User: What is the target? My starting nanobody is numbered sequentially along its chain, with no antibody scheme.

Target sequence: MAAALNLGTSGPAEANTHVGVLGDCYGCINHGHGVWCVQHMLNVLGYHAGAEDSLFGPKTSDAVRLFQQDNVNGRPDGFVGPVTGTILLDTWQDTGHNNGWGGYCGKYLPTTHN

Starting nanobody: QVQLVETGGGSVQAGDSLTLSCAASERIDSFHMMGWYRQVPGKEREPVAALIITIDDTNYADSVEGRFTISRDNAKNTMYLRMSSLKPEDTAVYYCAAELLTRGGEYYEYWGQGTQVTVSS

Modelled complex:
Amino acid sequence: MAAALNLGTSGPAEANTHVGVLGDCYGCINHGHGVWCVQHMLNVLGYHAGAEDSLFGPKTSDAVRLFQQDNVNGRPDGFVGPVTGTILLDTWQDTGHNNGWGGYCGKYLPTTHN
Amino acid sequence: QVQLVETGGGSVQAGDSLTLSCAASERIDSFHMMGWYRQVPGKEREPVAALIITIDDTNYADSVEGRFTISRDNAKNTMYLRMSSLKPEDTAVYYCAAELLTRGGEYYEYWGQGTQVTVSS
């Protein structure tokens, strides 16, 4: 079998590449529309992310960790990268809420796909 | 029992302007988010513009940035979408929506009935 040349035709769907990791870490995005979305979605889901002020603070980080403990494999780190963002949007949709994958917040969360 | 009512839709020519209004039956500064969405038959509803009430900020879909402006008048309980340089691709039913998260943790979504915007070449 010849080695397959894996051109872009079978690559992953374009991720939301203008959205980096959300968090209070070095190099992370710590404010803006994505952070608001994390806060709002986690508050609605019962994780108590604090005020929906679009500023990634300790309450937001703690809520992300609790969400990750319940829903995401691996060590909860309190940051929203592509895996956590995808699972958050999936959980939002699965619980019957709008404004996720096809709405406002789907635009602003990091995901593994669009 | 929040009611949202869109007005201002209609038929216009490409390049024209049109302003949509969304009147709310309650104070709009009590919502967490309001926005405009649009839907073409056979396609999923897509966001157009968002007003993030809790931080008093706005955002737009890439396809309308620079042409559309979302705004509000709290005294009139009304949100607006000013649409300029309209294109045939902007033809859709436009919906306003609002989200409320109560202090008790209850979540509510409210949607208007929609208003048709038709842009002819």
């Amino acid at each position: 079998m010849a080695a397959a040349l894996n051109l872009g035709t079978s690559g992953p769907a374009e991720a939301n590449t203008h959205v980096g990791v959300l968090g209070d870490c070095y190099g992370c995005i710590n404010h803006g529309h994505g952070v608001w979305c994390v806060q709002h979605m986690l508050n609605v889901l019962g994780y108590h992310a604090g005020a929906e002020d679009s500023l990634f603070g300790p309450k937001t980080s703690d809520a992300v960790r609790l969400f990750q403990q319940d829903n995401v494999n691996g060590r909860p780190d309190g940051f929203v990268g592509p895996v956590t963002g995808t699972i958050l949007l999936d959980t939002w949709q699965d619980t019957g809420h709008n404004n996720g994958w096809g709405g406002y917040c789907g635009k602003y969360l990091p995901t593994t796909h669009n | 029992q929040v009611q949202l009512v869109e007005t201002g839709g209609g038929s216009v020519q490409a390049g024209d302007s049109l302003t949509l209004s969304c009147a709310a039956s309650e104070r709009i500064d009590s919502f967490h988010m309001m926005g405009w969405y649009r839907q073409v038959p056979g396609k999923e509803r897509e966001p157009v513009a968002a007003l993030i009430i809790t931080i008093d900020d706005t955002n737009y879909a890439d396809s309308v940035e620079g042409r559309f402006t979302i705004s509000r008048d709290n005294a009139k309980n009304t949100m607006y979408l000013r649409m300029s340089s309209l294109k045939p691709e902007d033809t859709a039913v436009y919906y306003c929506a609002a989200e409320l998260l109560t202090r008790g943790g209850e979540y509510y979504e409210y949607w208007g009935q929609g208003t048709q915007v038709t842009v002819s070449s």

Expert: The target is a putative peptidoglycan binding protein from Actinomycetes. Every structure and every effect on binding discussed here is a computational prediction, never a measurement.

User: Where is the site?

Expert: It spans helical target residues, including H33, W36, H40, V44, W92, Y104, K107 and Y108, and loop residues such as E52 to S54 and H97 to N99. The nanobody meets it with all three CDR loops and part of its framework. Each variant is compared with the parent sequence, meaning the best design so far.

User: How does A50L+I55K fare against the parent sequence?

Expert: It is predicted to fare worse and is dropped. In the binder's CDR2, A50 rests against target Y104, and I55 against target D53 and S54. A lysine might seem to suit that aspartate, but the variant cannot be placed reliably, and neither mutation can be singled out.

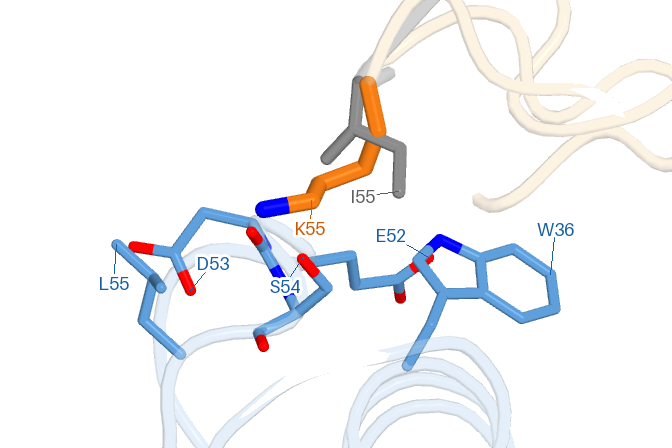
I55K overlaid on the parent's pose near target D53 and S54, with the old side chain gray, the new one orange and target residues blue. Each close-up shows one of several predicted models, with close polar atoms joined by dashes; the text counts only contacts that most of the models share.

User: What does A50M+E99S do to affinity?

Expert: It lowers predicted affinity sharply. Binder position 50 grows beside target Y104, while CDR3 gives up E99, which hydrogen bonds to target H40 and N99. Serine may be too short to reach them, but with no dependable model, either mutation could be responsible.

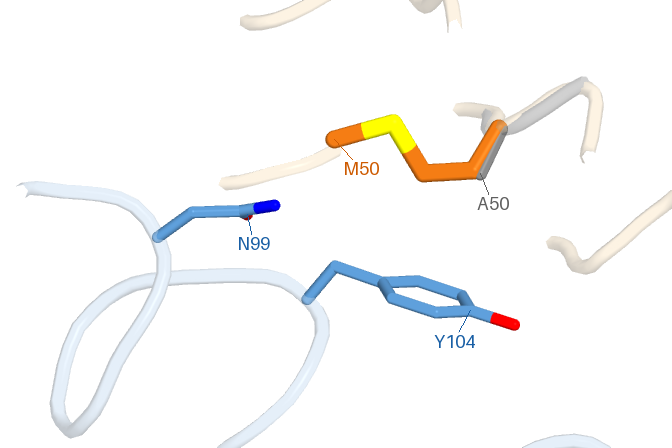
A50M overlaid on the parent's pose, with target N99 and Y104.

User: Good or bad for binding: M33V?

Expert: Neither, by prediction, so the parent sequence stays. In CDR1, binder M33 touches target W36 and Y104; valine keeps W36 and trades Y104 for W101. A few other contacts lapse, including binder Y37's hydrogen bond to target N99. A smaller hydrophobic residue seems tolerable in this aromatic patch.

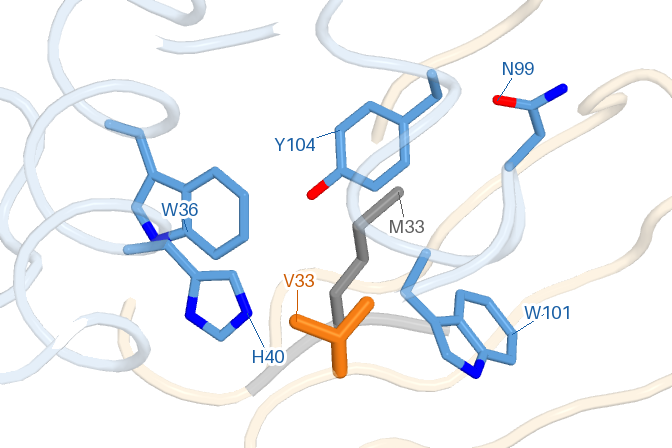
M33V among target W36, W101 and Y104.

User: Is binding preserved in I52G+Y107I?

Expert: No, predicted binding is greatly reduced. Binder I52 lies against target W36 and Y104, and binder Y107 covers target V44, W92 and H97. Removing one side chain and the other's ring plausibly strips nonpolar surface from both patches, though no trustworthy complex emerges to show it.

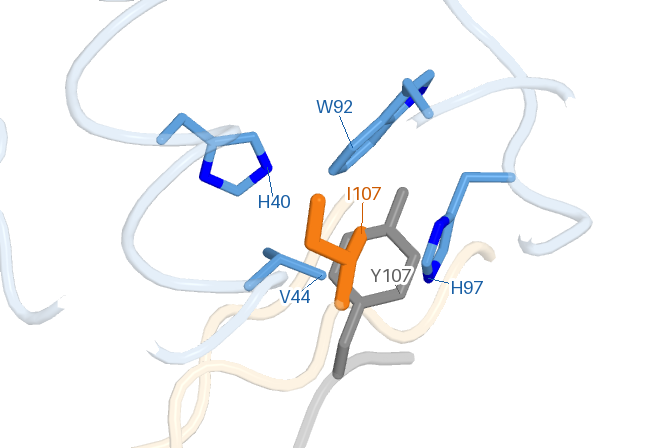
Y107I overlaid on the parent's pose near target V44, W92 and H97.

User: After M33I+L101R, does binding go down?

Expert: Yes, the prediction goes down. Besides altering the contact with target W36 and Y104, this puts a charge in CDR3 where binder L101 meets target N43 and V44. Arginine may suit that valine poorly, but the placement is uncertain and the mutations are not separated.

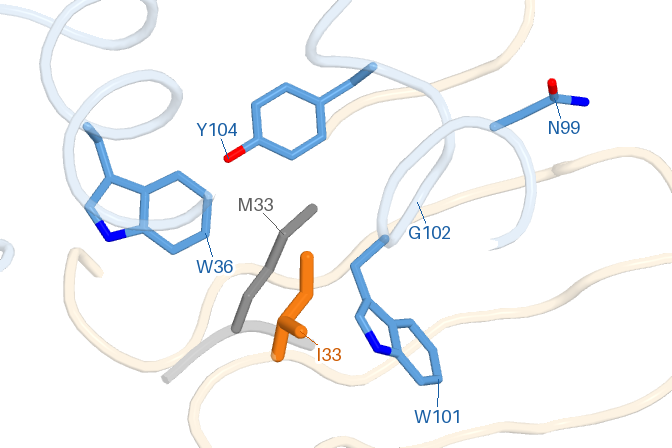
M33I near target W36 and Y104.

User: With M33I+A50Y, does the binder attach better than before?

Expert: Yes, it is predicted to attach far better, and this becomes the parent sequence. Binder I33 keeps target W36 and Y104. Binder Y50 still touches Y104, as alanine does, and adds a hydrogen bond to its backbone. Binder H32 and T54 gain contacts with target E52, while a few others lapse, including binder Y37's bond. Tyrosine offers both a broad ring and a hydroxyl, a plausible advantage, but the credit belongs to the pair.

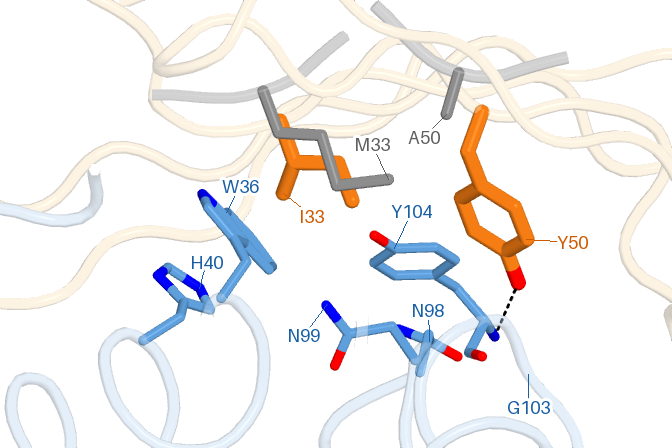
M33I+A50Y with target W36, N99, G103 and Y104.

User: How does Y50F+I52L+D57Y+E99R compare with the parent sequence?

Expert: It is predicted to fare far worse. The binder loses the Y50 hydroxyl, reshapes position 52 beside target W36, replaces the D57 that hydrogen bonds to target H33, and reverses the charge facing target H40. The variant finds no convincing arrangement, and no single mutation can be blamed.

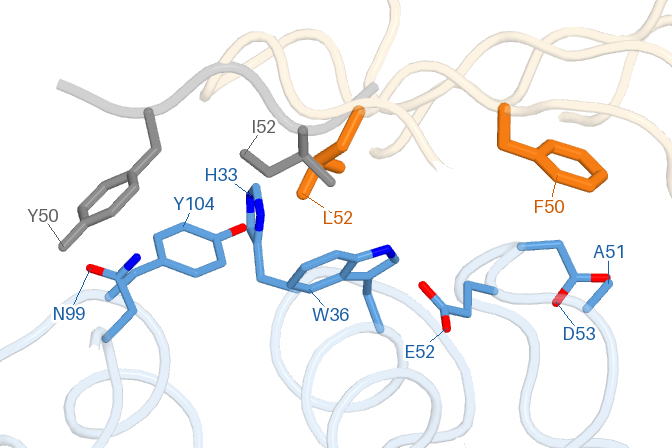
I52L and Y50F near target W36 and Y104.

User: Tell me what Y107I alone does to affinity.

Expert: It lowers predicted affinity steeply. Binder Y107 lies against target V44 and H97 and hydrogen bonds to H97. Isoleucine's own contacts cannot be established, but its failure suggests that hydrophobicity is not enough here without tyrosine's flat ring or hydroxyl.

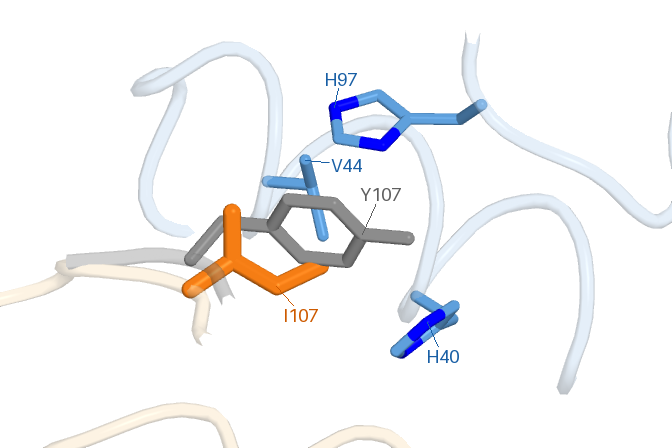
Y107I with target H40, V44 and H97.

User: Is E109D good or bad for binding?

Expert: Bad, in the prediction. Binder E109, in CDR3, hydrogen bonds to target N98, whereas aspartate, one carbon shorter, only grazes it. Binder H32 also loses its bond to target E52, and binder I33 its contact with target Y104, so the cost may partly arise elsewhere.

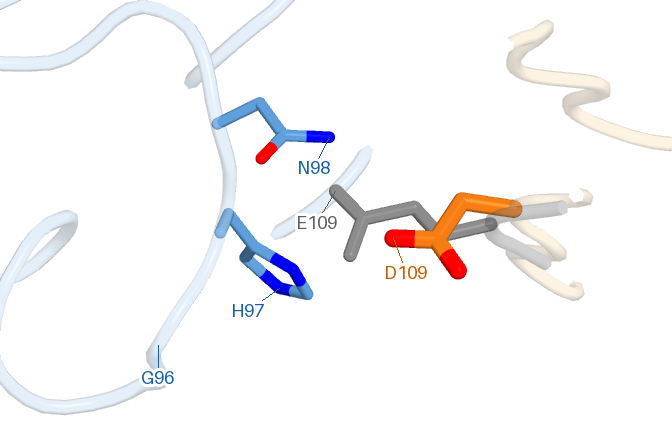
E109D beside target H97 and N98.

User: Does I55A+N59E+Y107F+E109L preserve binding?

Expert: No, computed binding falls a long way. Alanine trims the binder side chain touching target W36, D53 and S54, and glutamate replaces an asparagine bonded to target K107 and Y108. The CDR3 mutations remove the groups that bond to target H97 and N98. Without a reliable structure, their shares are unknown.

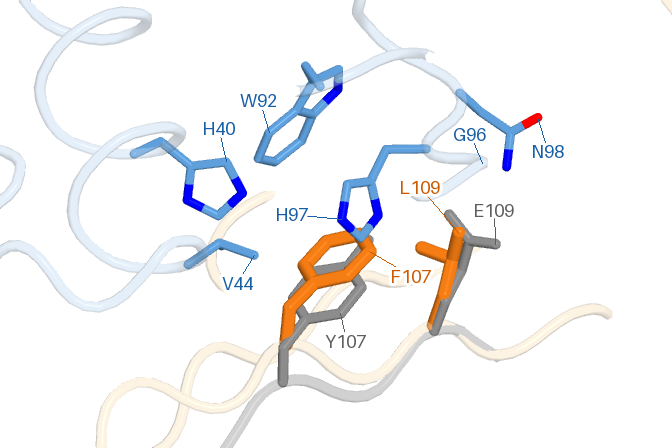
Y107F and E109L overlaid on the parent's pose near target V44, H97 and N98.

User: Does binding drop after H32Q?

Expert: No, predicted binding goes up instead, and H32Q joins the parent sequence. In CDR1, binder H32 touches target H40 and E52 and hydrogen bonds to E52. Glutamine retains only H40, so the contacts do not explain the gain.

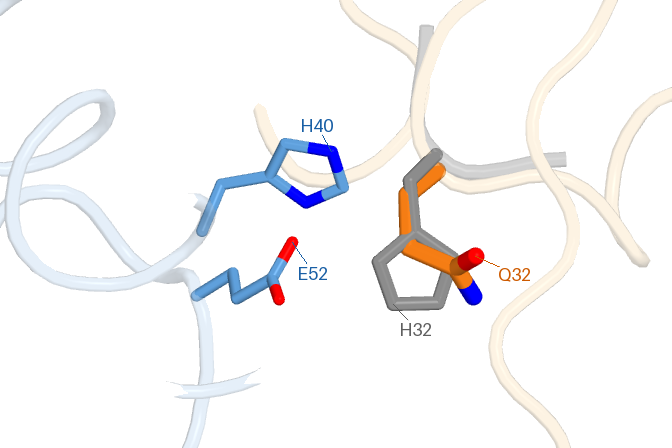
H32Q with target H40 and E52.

User: Does I52Y+E99L make the binder attach better?

Expert: No, it is expected to attach far less well. A tyrosine at binder position 52 might crowd target W36 and Y104, and leucine cannot make binder E99's hydrogen bond to target H40. Both explanations are tentative, since the variant has no well-defined placement.

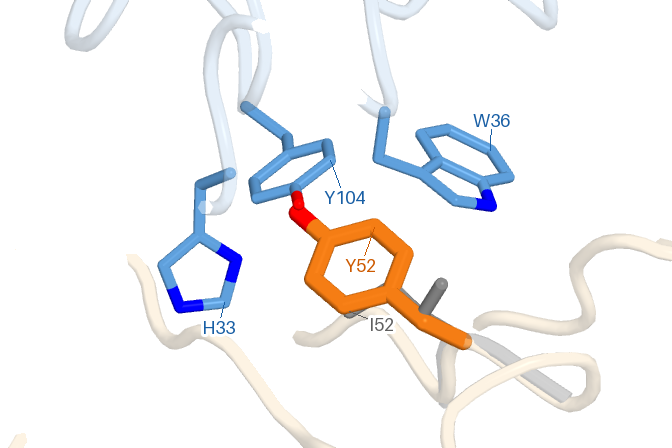
I52Y overlaid on the parent's pose near target H33, W36 and Y104.

User: How does I33T fare?

Expert: Worse, according to the prediction. Binder T33 touches target W36 just as isoleucine does, but a polar hydroxyl probably suits that ring less. Other contacts shift too: binder D57 gains a hydrogen bond to target Y104, while binder N59 loses its bond to target Y108.

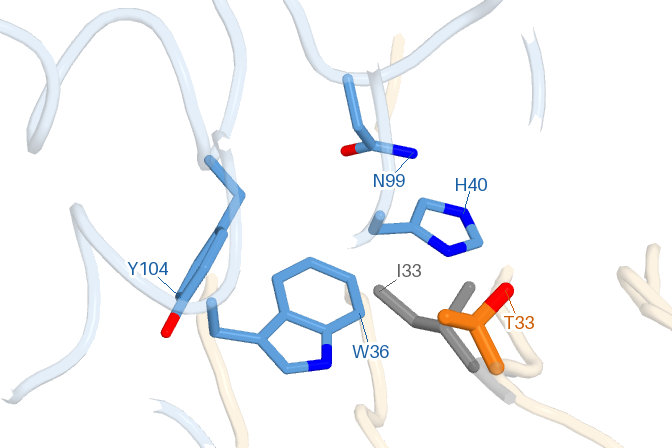
I33T near target W36 and Y104.

User: What does T54I do to affinity?

Expert: It lowers modelled affinity greatly. Binder T54, in CDR2, hydrogen bonds to target W36 and the backbone of target E52. Isoleucine hardly reaches either, and binder I55 slips from target S54. A small polar side chain seems to fit here better than a bulkier nonpolar one.

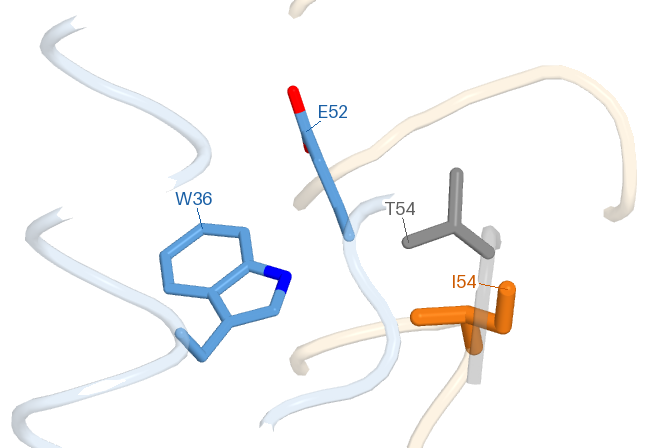
T54I with target W36 and E52.

User: Good or bad: Y50R?

Expert: Very bad for predicted binding. In this parent, binder Y50 nestles against target N99 and Y104; arginine keeps only Y104. A flexible, charged chain is probably a poor substitute for a ring in this uncharged spot.

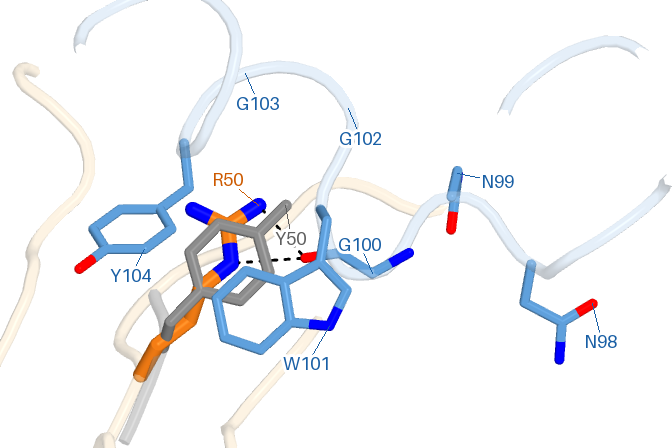
Y50R beside the target stretch from N98 to Y104.

User: Is binding preserved with N59D?

Expert: It is predicted to be preserved and improved, so N59D is carried forward. Like asparagine, binder D59 in CDR2 touches target Y104 and hydrogen bonds to target Y108. It also lies closer against Y108 and forms a salt bridge with target K107. Adding a complementary charge with almost no change of shape likely explains the gain.

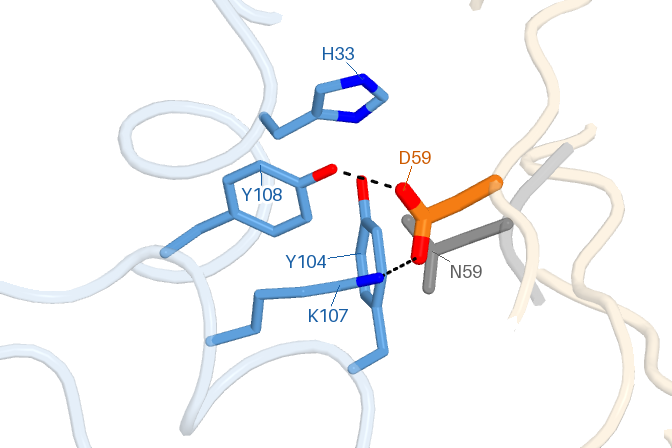
N59D with target Y104, K107 and Y108.

User: After I52V+I55L+D57Y+E109S, does binding go down?

Expert: No, it rises in the prediction, giving a new parent sequence. Binder V52 keeps target W36 and Y104, and binder L55 keeps target W36 and D53 but releases S54. Where binder D57 only skims target H33, Y57 spreads over target G32, H33 and S54 and hydrogen bonds to S54.

Binder S109 gives up the bond to target N98, but binder E99 now makes one, and binder Y107 gains one to target H40. Binder T54 loses its bonds, so these are evidently dispensable in this setting. The broad Y57 contact may help, but no mutation is isolated.

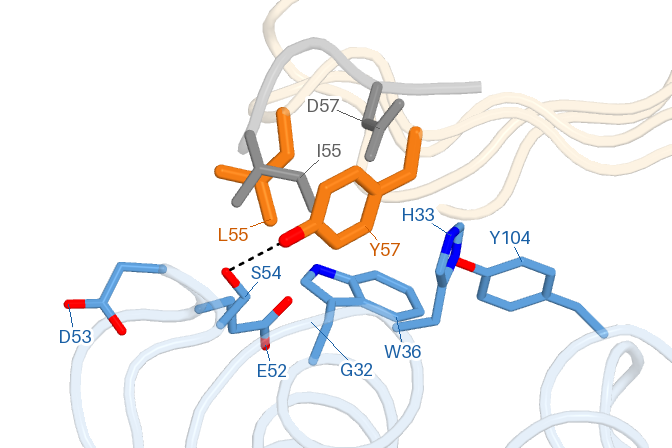
I55L and D57Y with target G32, H33, W36, D53 and S54.

User: Does the binder attach better after Y107E?

Expert: No, it is predicted to attach far less well, and the parent sequence stands. Glutamate still touches target V44, W92 and H97 and hydrogen bonds to target H40, even adding a bond to H97. However, the ring's contact with H40 goes, and binder L101 leaves target N43. Losing the ring and placing a charge against nonpolar residues probably outweighs the added bonding.

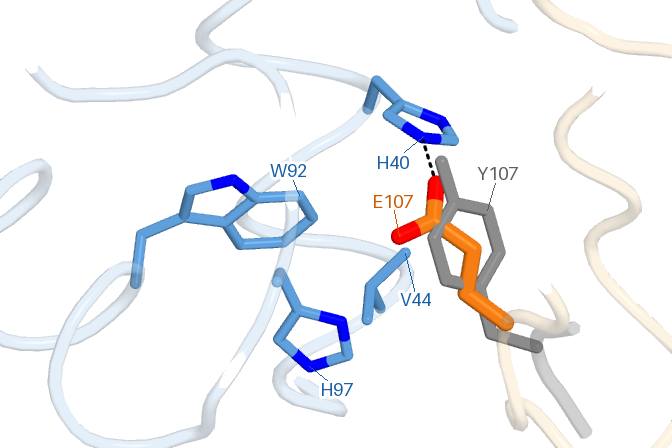
Y107E with target H40, V44, W92 and H97, the parent overlaid on the variant's pose.

User: Which design is best overall?

Expert: The one carrying H32Q+M33I+A50Y+I52V+I55L+D57Y+N59D+E109S. It is predicted to bind far better than the starting nanobody, and its interface is modelled with confidence.

Final sequence: QVQLVETGGGSVQAGDSLTLSCAASERIDSFQIMGWYRQVPGKEREPVAYLVITLDYTDYADSVEGRFTISRDNAKNTMYLRMSSLKPEDTAVYYCAAELLTRGGEYYSYWGQGTQVTVSS

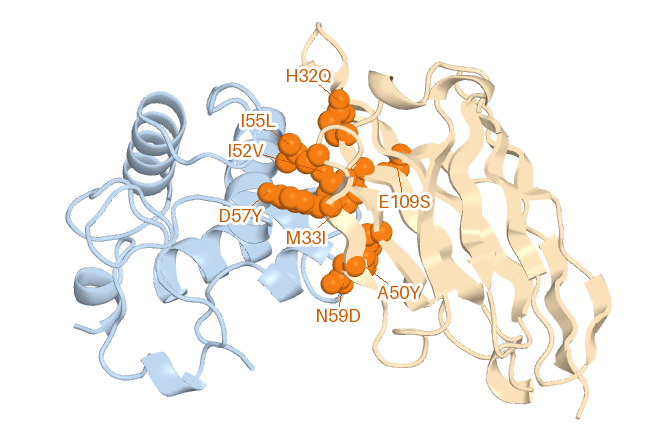
The whole final complex, with the target pale blue, the binder pale orange and side chains that differ from the start as orange spheres.

User: What does this target want from a binder?

Expert: The predictions favor hydrophobic cover for target W36 and Y104, supplied by binder I33, V52 and L55, with tyrosine at binder position 50 against Y104. They favor another tyrosine at binder 107, across target H40, V44, W92 and H97, and aspartate at binder 59 to pair with target K107 and Y108. Glutamine is preferred to histidine at binder 32, for unclear reasons.

The best design also has Y57 over target H33 and S54, L101 against target V44, and E99 bonding to target N98. These are less certain, as none is tested alone, though every variant replacing binder E99 fares far worse.

The predictions disfavor arginine at binder 50, isoleucine or glutamate at 107, threonine at 33 and isoleucine at 54. At binder 109, aspartate does worse than glutamate, yet serine is tolerated alongside other mutations. Above all, they argue against trading the tyrosine rings at 50 and 107 for charges, even when a hydrogen bond is gained.